The target was an Imm5 family immunity protein from Actinomyces.

Target sequence: ASYRRRIELKMACVRRVQHYWEQHHPGDQRVSQMLDLTQRLVDGRETNTRKALKQAKKFRKDVWTDDSDCSDEDERATDTAYGAVFMVVSACSRDPYTDVTGPETNDIDLLPDSIETSYSCACAETGATNTSRVHQTDVPARRAFWLWYLDEAIPTVLTS

Starting binder sequence: SSEEEFVRRIKRRAERFGLPGLVSPEAESLEDLLDPIREFVATGLESETQERALAALLAEIEDYRFS

The two are predicted to dock like this:
């Protein structure tokens, strides 16, 4: 139950921002494919986690290689893709600490430094990258994402 | 109770992250944690550092609630 709910919450985040990828890369199904792969992993219909990880890593590499334009639309799409990749990585592990460091780790090391799905998806809403600045114009979108996360995504997962 | 211990742990992490306002000092239950967090999201969240800390705290709270 804990594993399924953890991954379903990540899937909800990716679905919320999926349109940024699809609008910027029309016809590119790779975010949808990562969502389908994640569902199969959650359902136990996919058990080859090594293969799933290779697929996610290839997508990340391709996005990194192709990401030469820093327009807002490209950054939103890229952050969406990273969120989808991290979602598959998380789905390949029953250990919740694949998203965050364990309790033995220094608390400063607990911050999800660009490898956590919900954070990557929040960045997609703002056009921000994994940098130290929040743009003033992005603050309402960032708050709206986390309010949705708290008020809609988590309760939906708890009741499923 | 184990819930009281969990709430104390969250309070300590919020302080270490520099966001003590995330959690009411009077919080004793899981339900007591959520309203201040929502208020922080609505009115106080301004920076990437705060957002990373929020995401980390929420991940622990989710893990507790989902178990």
């Amino acid at each position: 139950a804990s594993y399924r709910r953890r991954i379903e919450l990540k899937m909800a985040c990716v679905r919320r921002v999926q349109h940024y990828w699809e609008q910027h890369h029309p016809g590119d199904q790779r975010v949808s494919q990562m969502l389908d792969l994640t569902q199969r992993l959650v359902d136990g219909r996919e058990t080859n986690t090594r293969k799933a990880l290779k697929q996610a890593k290839k997508f990340r590499k391709d996005v990194w290689t192709d990401d030469s334009d820093c327009s807002d639309e490209d950054e939103r799409a890229t952050d969406t893709a990273y969120g989808a990749v991290f979602m598959v990585v998380s789905a390949c592990s029953r250990d919740p600490y694949t998203d965050v460091t364990g309790p033995e780790t220094n608390d400063i090391d607990l911050l999800p430094d660009s490898i956590e799905t919900s954070y990557s998806c929040a960045c997609a809403e703002t056009g921000a990258t994994n940098t130290s600045r929040v743009h003033q114009t992005d603050v309402p979108a960032r708050r709206a994402f986390w309010l949705w996360y708290l008020d809609e995504a988590i309760p939906t997962v708890l009741t499923s | 109770s184990s819930e009281e211990e969990f709430v104390r742990r969250i309070k300590r992490r919020a302080e270490r992250f520099g966001l003590p306002g995330l959690v009411s000092p009077e919080a004793e239950s899981l339900e007591d944690l959520l309203d201040p967090i929502r208020e922080f999201v609505a009115t106080g969240l301004e920076s990437e550092t705060q957002e990373r800390a929020l995401a980390a705290l929420l991940a622990e709270i989710e893990d507790y609630r989902f178990s």

None of these binders was made or assayed; all structures and binding effects are computed predictions.

## Round 1

The binder with R to L at position 38 was a far weaker predicted hit than the parent sequence. In helix 2, R38 had packed against target L147 and D151 and formed a salt bridge with D151. Leucine cannot pair with that carboxylate, which may explain why no reliable bound arrangement emerged.

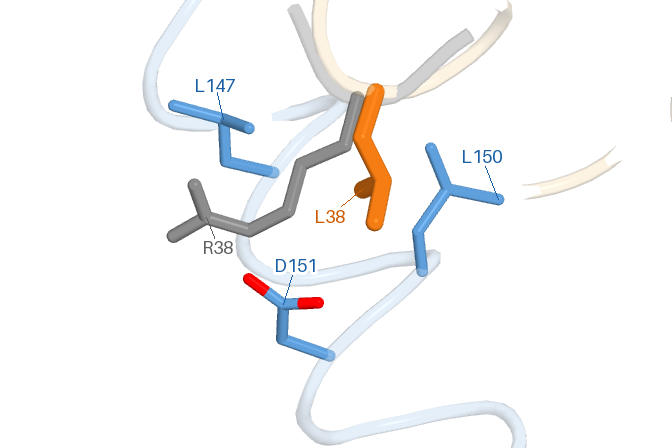
R to L at position 38 near target L147, L150 and D151, with the old side chain gray, the new one orange and target residues blue. Throughout, dashed lines are the polar contacts of just the one model drawn; the text follows the consensus of the predictions, so the two can differ.

## Round 2

With R to Y at position 16 and R to I at position 52, predicted affinity stayed about level. Neither residue at binder position 16 made a lasting contact. In helix 3, I52 kept the packing against target Y119 but gave up the salt bridge to D113, suggesting that this charge pair was dispensable.

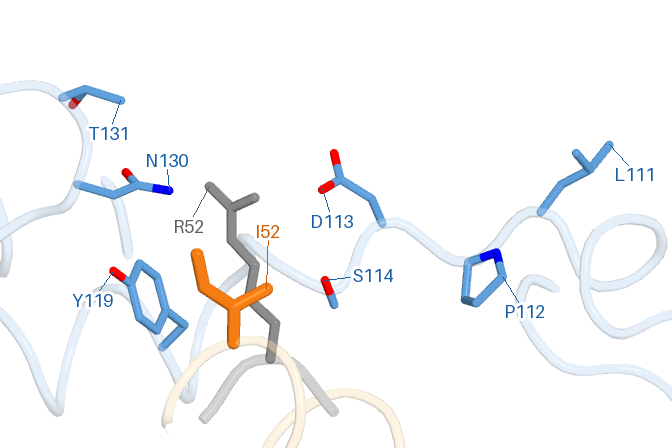
R to I at position 52, with target residues including D113 and Y119.

## Round 3

The binder was changed by E to F at position 60, and predicted binding was enhanced. E60, in helix 3, had no stable contact, whereas F60 packed against target Y97 and L110. The ring probably helped by covering aromatic and aliphatic surface poorly suited to a carboxylate. This design became the parent sequence.

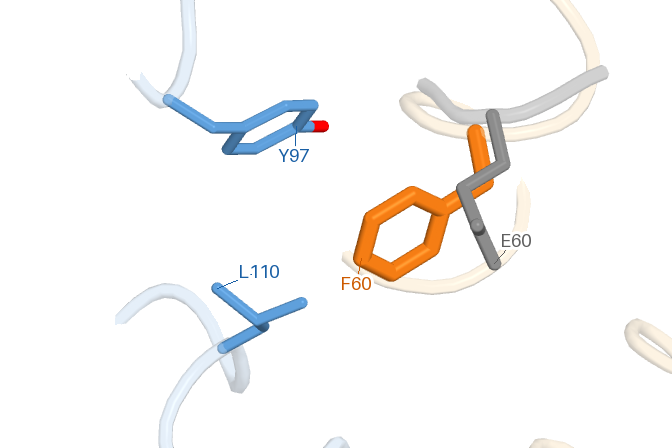
E to F at position 60 beside target Y97 and L110.

## Round 4

Carrying T to Q at position 43, the binder formed a weaker modelled interaction than the parent sequence. Both residues at this helix 2 position made a backbone hydrogen bond to target R143, so the contacts did not explain the decline.

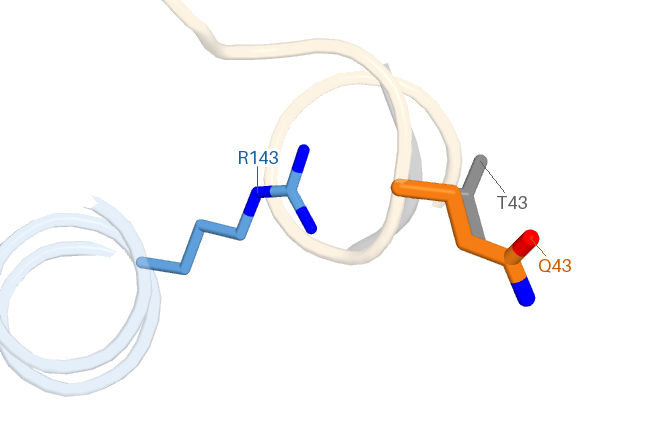
T to Q at position 43 beside target R143.

## Round 5

The binder with L to D at position 45 was predicted to be a far weaker hit. L45, in the loop between helices 2 and 3, had packed against target R143 and made a backbone hydrogen bond to it. The variant could not be placed on the target with any certainty. Despite the arginine's positive charge, the site appeared to favor a nonpolar side chain.

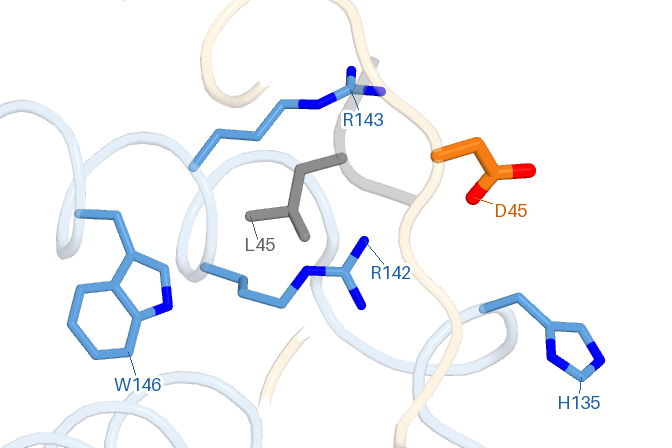
L to D at position 45 near target H135, R142, R143 and W146.

## Round 6

Given E to M at position 46 and E to D at position 48, expected affinity decreased. Both binder positions only grazed the target: the loop residue 46 shifted from V139 and R143 to W146, and residue 48, in helix 3, stayed near Y119. Binder V41 and L45 lost their hold on target R143, which may have outweighed gains elsewhere, including a backbone hydrogen bond from G44 to that arginine. Neither substitution could be blamed individually.

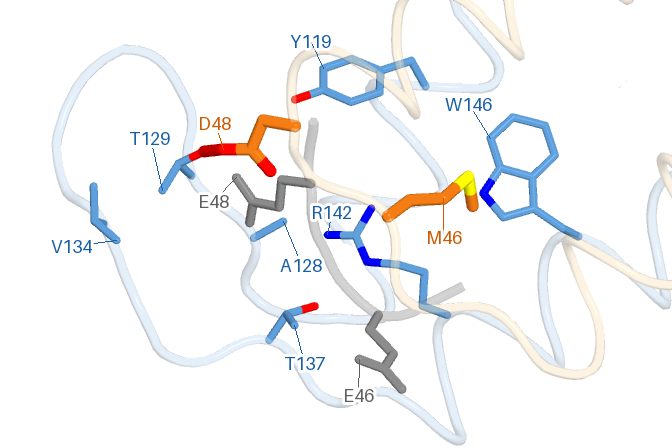
E to D at position 48 and E to M at position 46, with target residues including Y119, T129 and W146.

## Round 7

The binder was changed by R to N at position 16 and L to F at position 58, with no net effect on predicted binding. N16 lost a marginal contact with target I108. In helix 3, F58 packed against target W146, Y149 and L150 as leucine had, so this hydrophobic patch seemed to accept a larger residue without rewarding it.

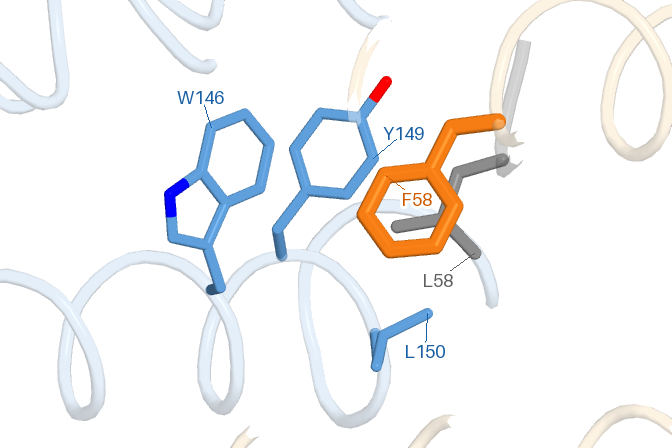
L to F at position 58 against target W146, Y149 and L150.

## Round 8

Carrying R to L at position 38 and L to Q at position 58, the binder had a far weaker predicted interaction, and no dependable complex was obtained. The substitutions removed the charge partner of target D151 and put a polar amide where leucine had met W146, Y149 and L150. Since L38 alone had been similarly damaging, the cost of Q58 remained unknown.

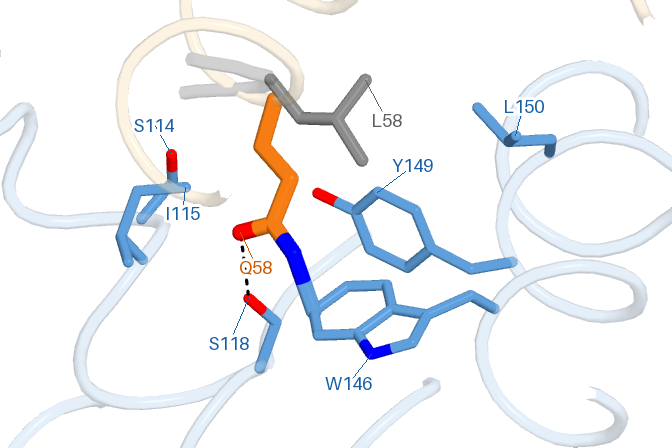
L to Q at position 58, with target residues including W146, Y149 and L150.

## Round 9

The binder with R to Y at position 38 was a weaker computed hit than the parent sequence. Y38 packed against target L150 and hydrogen-bonded to its backbone, but the arginine's contacts with L147 and D151 were gone. Tyrosine was less costly than leucine had been, yet both results pointed to the value of a positive charge facing D151.

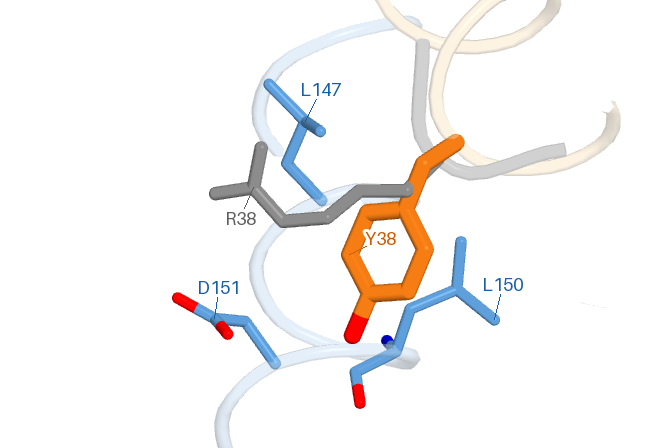
R to Y at position 38 near target L147, L150 and D151.

## Round 10

With E to D at position 48 and E to S at position 51, predicted affinity increased. Where E48 had made only glancing contacts, D48 hydrogen-bonded to target Y119 and the N130 backbone and packed against Y119 and T129. S51 kept the hydrogen bond to target W146 while giving up the glutamate's packing and its salt bridge to R142.

Binder L45 gained contacts with target R142 and W146, so the shorter side chains may have let the loop settle closer. D48 had also appeared in the weaker pair of round 6, and neither substitution could be credited alone. Both entered the parent sequence.

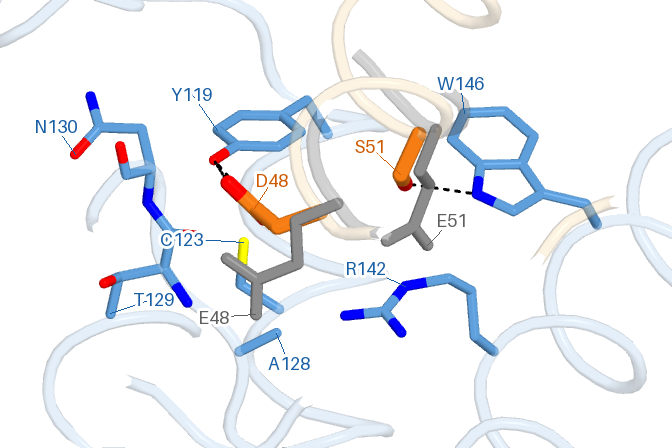
E to D at position 48 and E to S at position 51, with target residues including Y119, T129, N130, R142 and W146.

## Round 11

The binder was changed by P to V at position 36 and E to D at position 62, and modelled binding improved. Position 36 had no sustained target contact before or after, although removing a proline may have steadied helix 2. D62 kept the hydrogen bond and packing with target Y149 but no longer reached L9. Elsewhere, binder R16 gained a salt bridge to target D107, and binder F66 gained packing against I154. The contributions could not be separated, and both substitutions were carried forward.

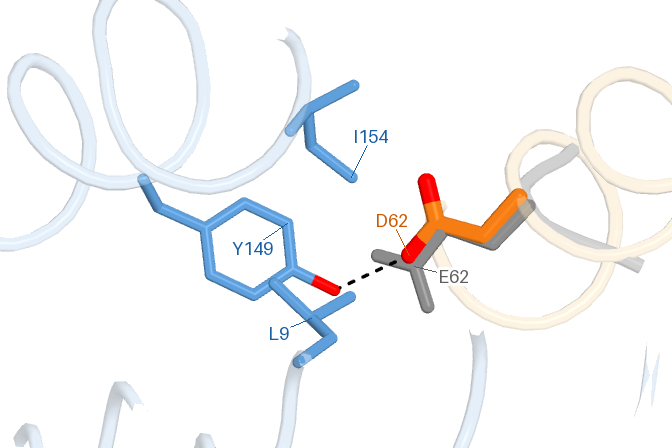
E to D at position 62 near target L9, Y149 and I154.

## Round 12

Carrying I to S at position 37 and F to N at position 66, the binder formed a far weaker predicted interaction than the parent sequence. Position 37, in helix 2, only brushed target L150 in either form. At the end of helix 3, F66 had lain against target S2, R5, R6, L9, I154, V157 and L158, whereas N66 reached only S2 and R5. The lost hydrophobic packing was a likely contributor.

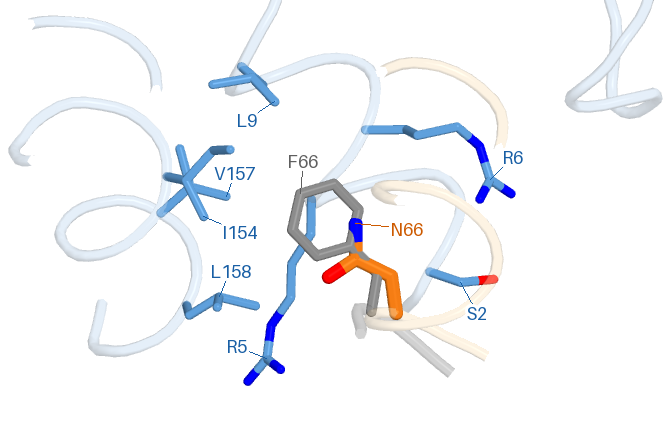
F to N at position 66 among target S2, R5, R6, L9, I154, V157 and L158.

## Round 13

The binder with only F to N at position 66 was a weaker predicted hit. N66 again contacted just target S2 and R5, and binder D62 lost its packing against Y149. This isolated a cost for replacing the ring with a small polar group. The steeper fall in round 12 suggested that S37 had added damage, perhaps by loosening the binder's own core.

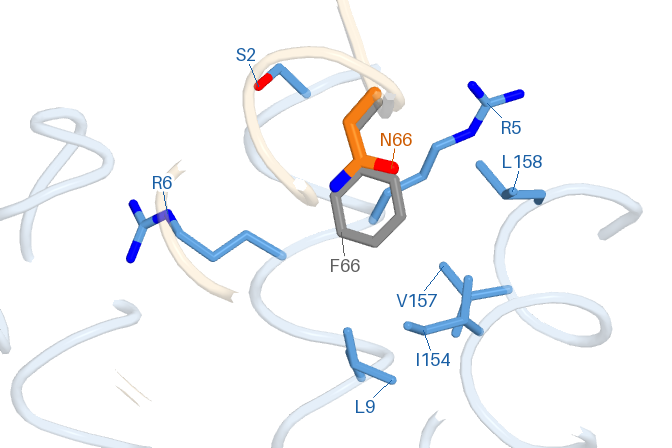
F to N at position 66, shown with target S2, R5, R6, L9, I154, V157 and L158.

## Round 14

Given A to L at position 59 and S to M at position 67, expected affinity was essentially unchanged. In helix 3, L59 kept the contact with target V100 and added E116, a charged residue with little to offer leucine. At the binder's C terminus, M67 lost a faint contact with target S2.

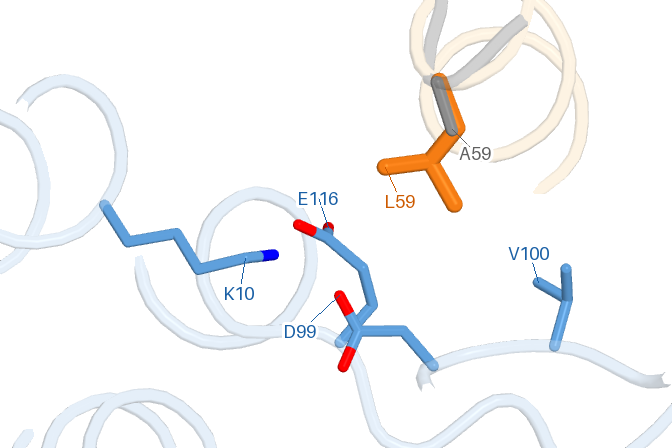
A to L at position 59 near target K10, D99, V100 and E116.

## Round 15

The binder was changed by R to D at position 16 and F to M at position 17, with little net effect on computed binding. D16 lost the salt bridge to target D107, and M17 merely skimmed I108 where F17 had packed against L110 and L111. These helix 1 contacts therefore appeared to be secondary.

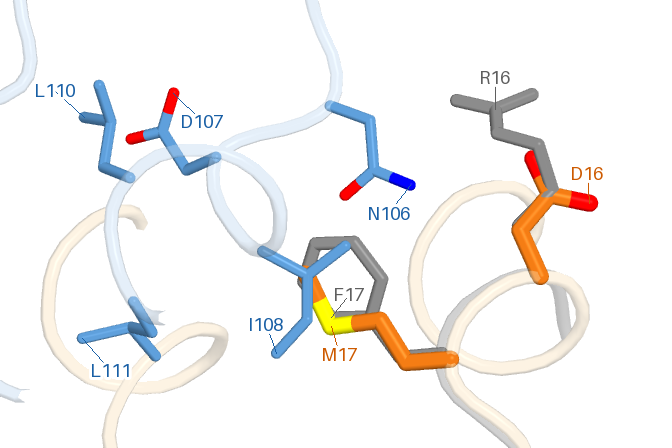
F to M at position 17 and R to D at position 16, with target residues including D107, I108, L110 and L111.

## Round 16

Carrying A to V at position 42, the binder roughly matched the parent sequence in predicted strength. V42, in helix 2, kept the packing against target L147 and added a backbone hydrogen bond to R143. Either small nonpolar residue seemed adequate.

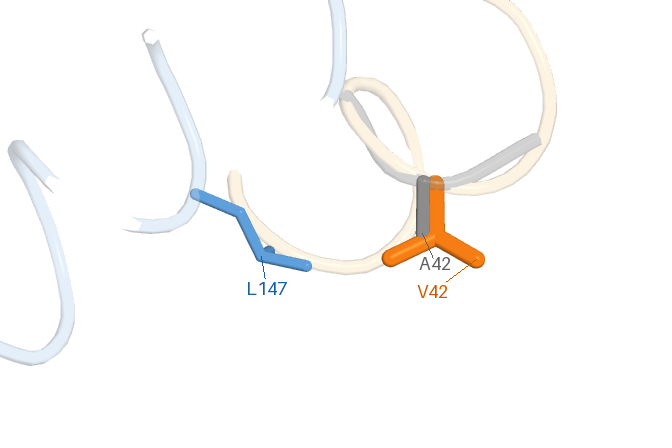
A to V at position 42 beside target L147.

## Round 17

The binder with L to V at position 58 and D to E at position 63 was a comparable predicted hit. The smaller V58 kept target Y149 but lost W146 and L150. E63, also in helix 3, retained packing against target P96 and Y97 and a hydrogen bond to S2, but not the one to Y97. New contacts, including a hydrogen bond from binder R52 to the target L110 backbone, may have compensated.

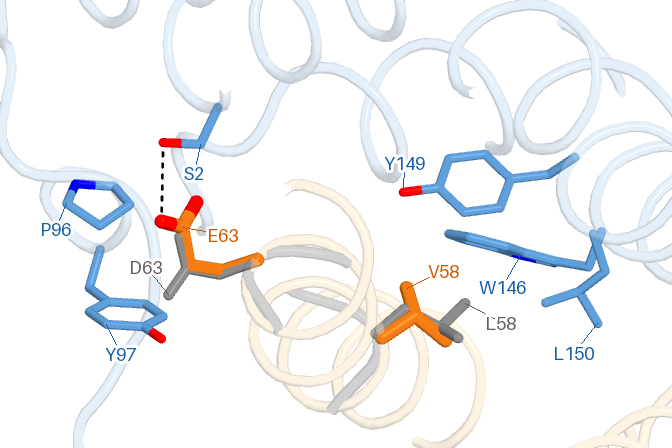
D to E at position 63 and L to V at position 58, with target S2, P96, Y97, W146, Y149 and L150.

## Round 18

With F to L at position 17 and L to D at position 45, predicted affinity decreased. Neither new residue held a contact: F17 had packed against target L110 and L111, and L45 against R142, R143 and W146. A new salt bridge from binder E46 to target R142 did not offset the losses. Rounds 5 and 15 made D45 the likelier cause, although it was not isolated on this parent sequence.

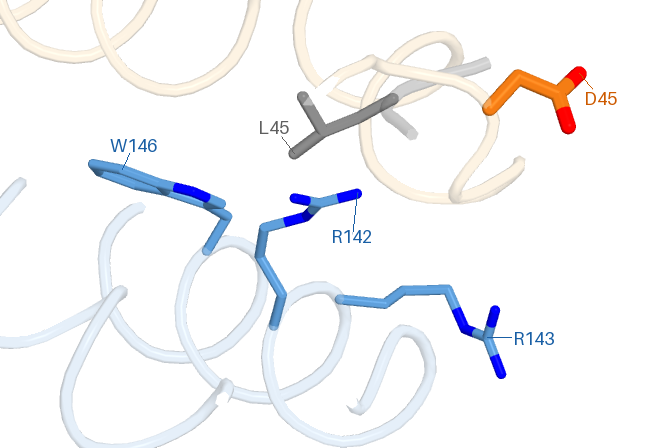
L to D at position 45 near target R142, R143 and W146.

## Final design and target preferences

The best design came from round 11 and was predicted to bind far better than the starting binder, with a confidently modelled interface. It carried P to V at position 36, E to D at positions 48 and 62, E to S at position 51 and E to F at position 60.

Final binder sequence: SSEEEFVRRIKRRAERFGLPGLVSPEAESLEDLLDVIREFVATGLESDTQSRALAALLAFIDDYRFS

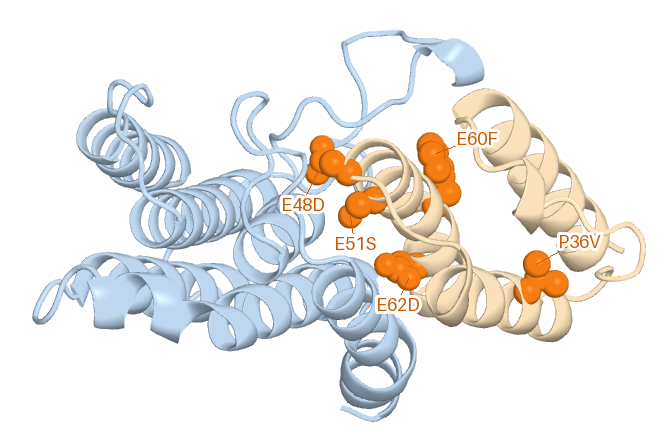
The final complex, with the target pale blue, the binder pale orange and side chains that differ from the start as orange spheres.

The predictions favored arginine at binder position 38 facing target D151, leucine at 45 against R142, R143 and W146, phenylalanine at 60 on Y97 and L110, and phenylalanine at 66 against L9, I154, V157 and L158. Nonpolar binder residues at 41, 54, 55 and 58 covered the surface around target W146, and position 58 accepted valine or phenylalanine in paired substitutions. Short polar residues at 48, 51 and 62 supplied hydrogen bonds to target Y119, W146 and Y149, although their benefit was seen only in combinations. Binder positions 16, 42, 52 and 59 appeared tolerant.

The predictions argued against leucine or tyrosine at binder position 38, glutamine at 43, aspartate at 45, asparagine at 66 and, less directly, serine at 37.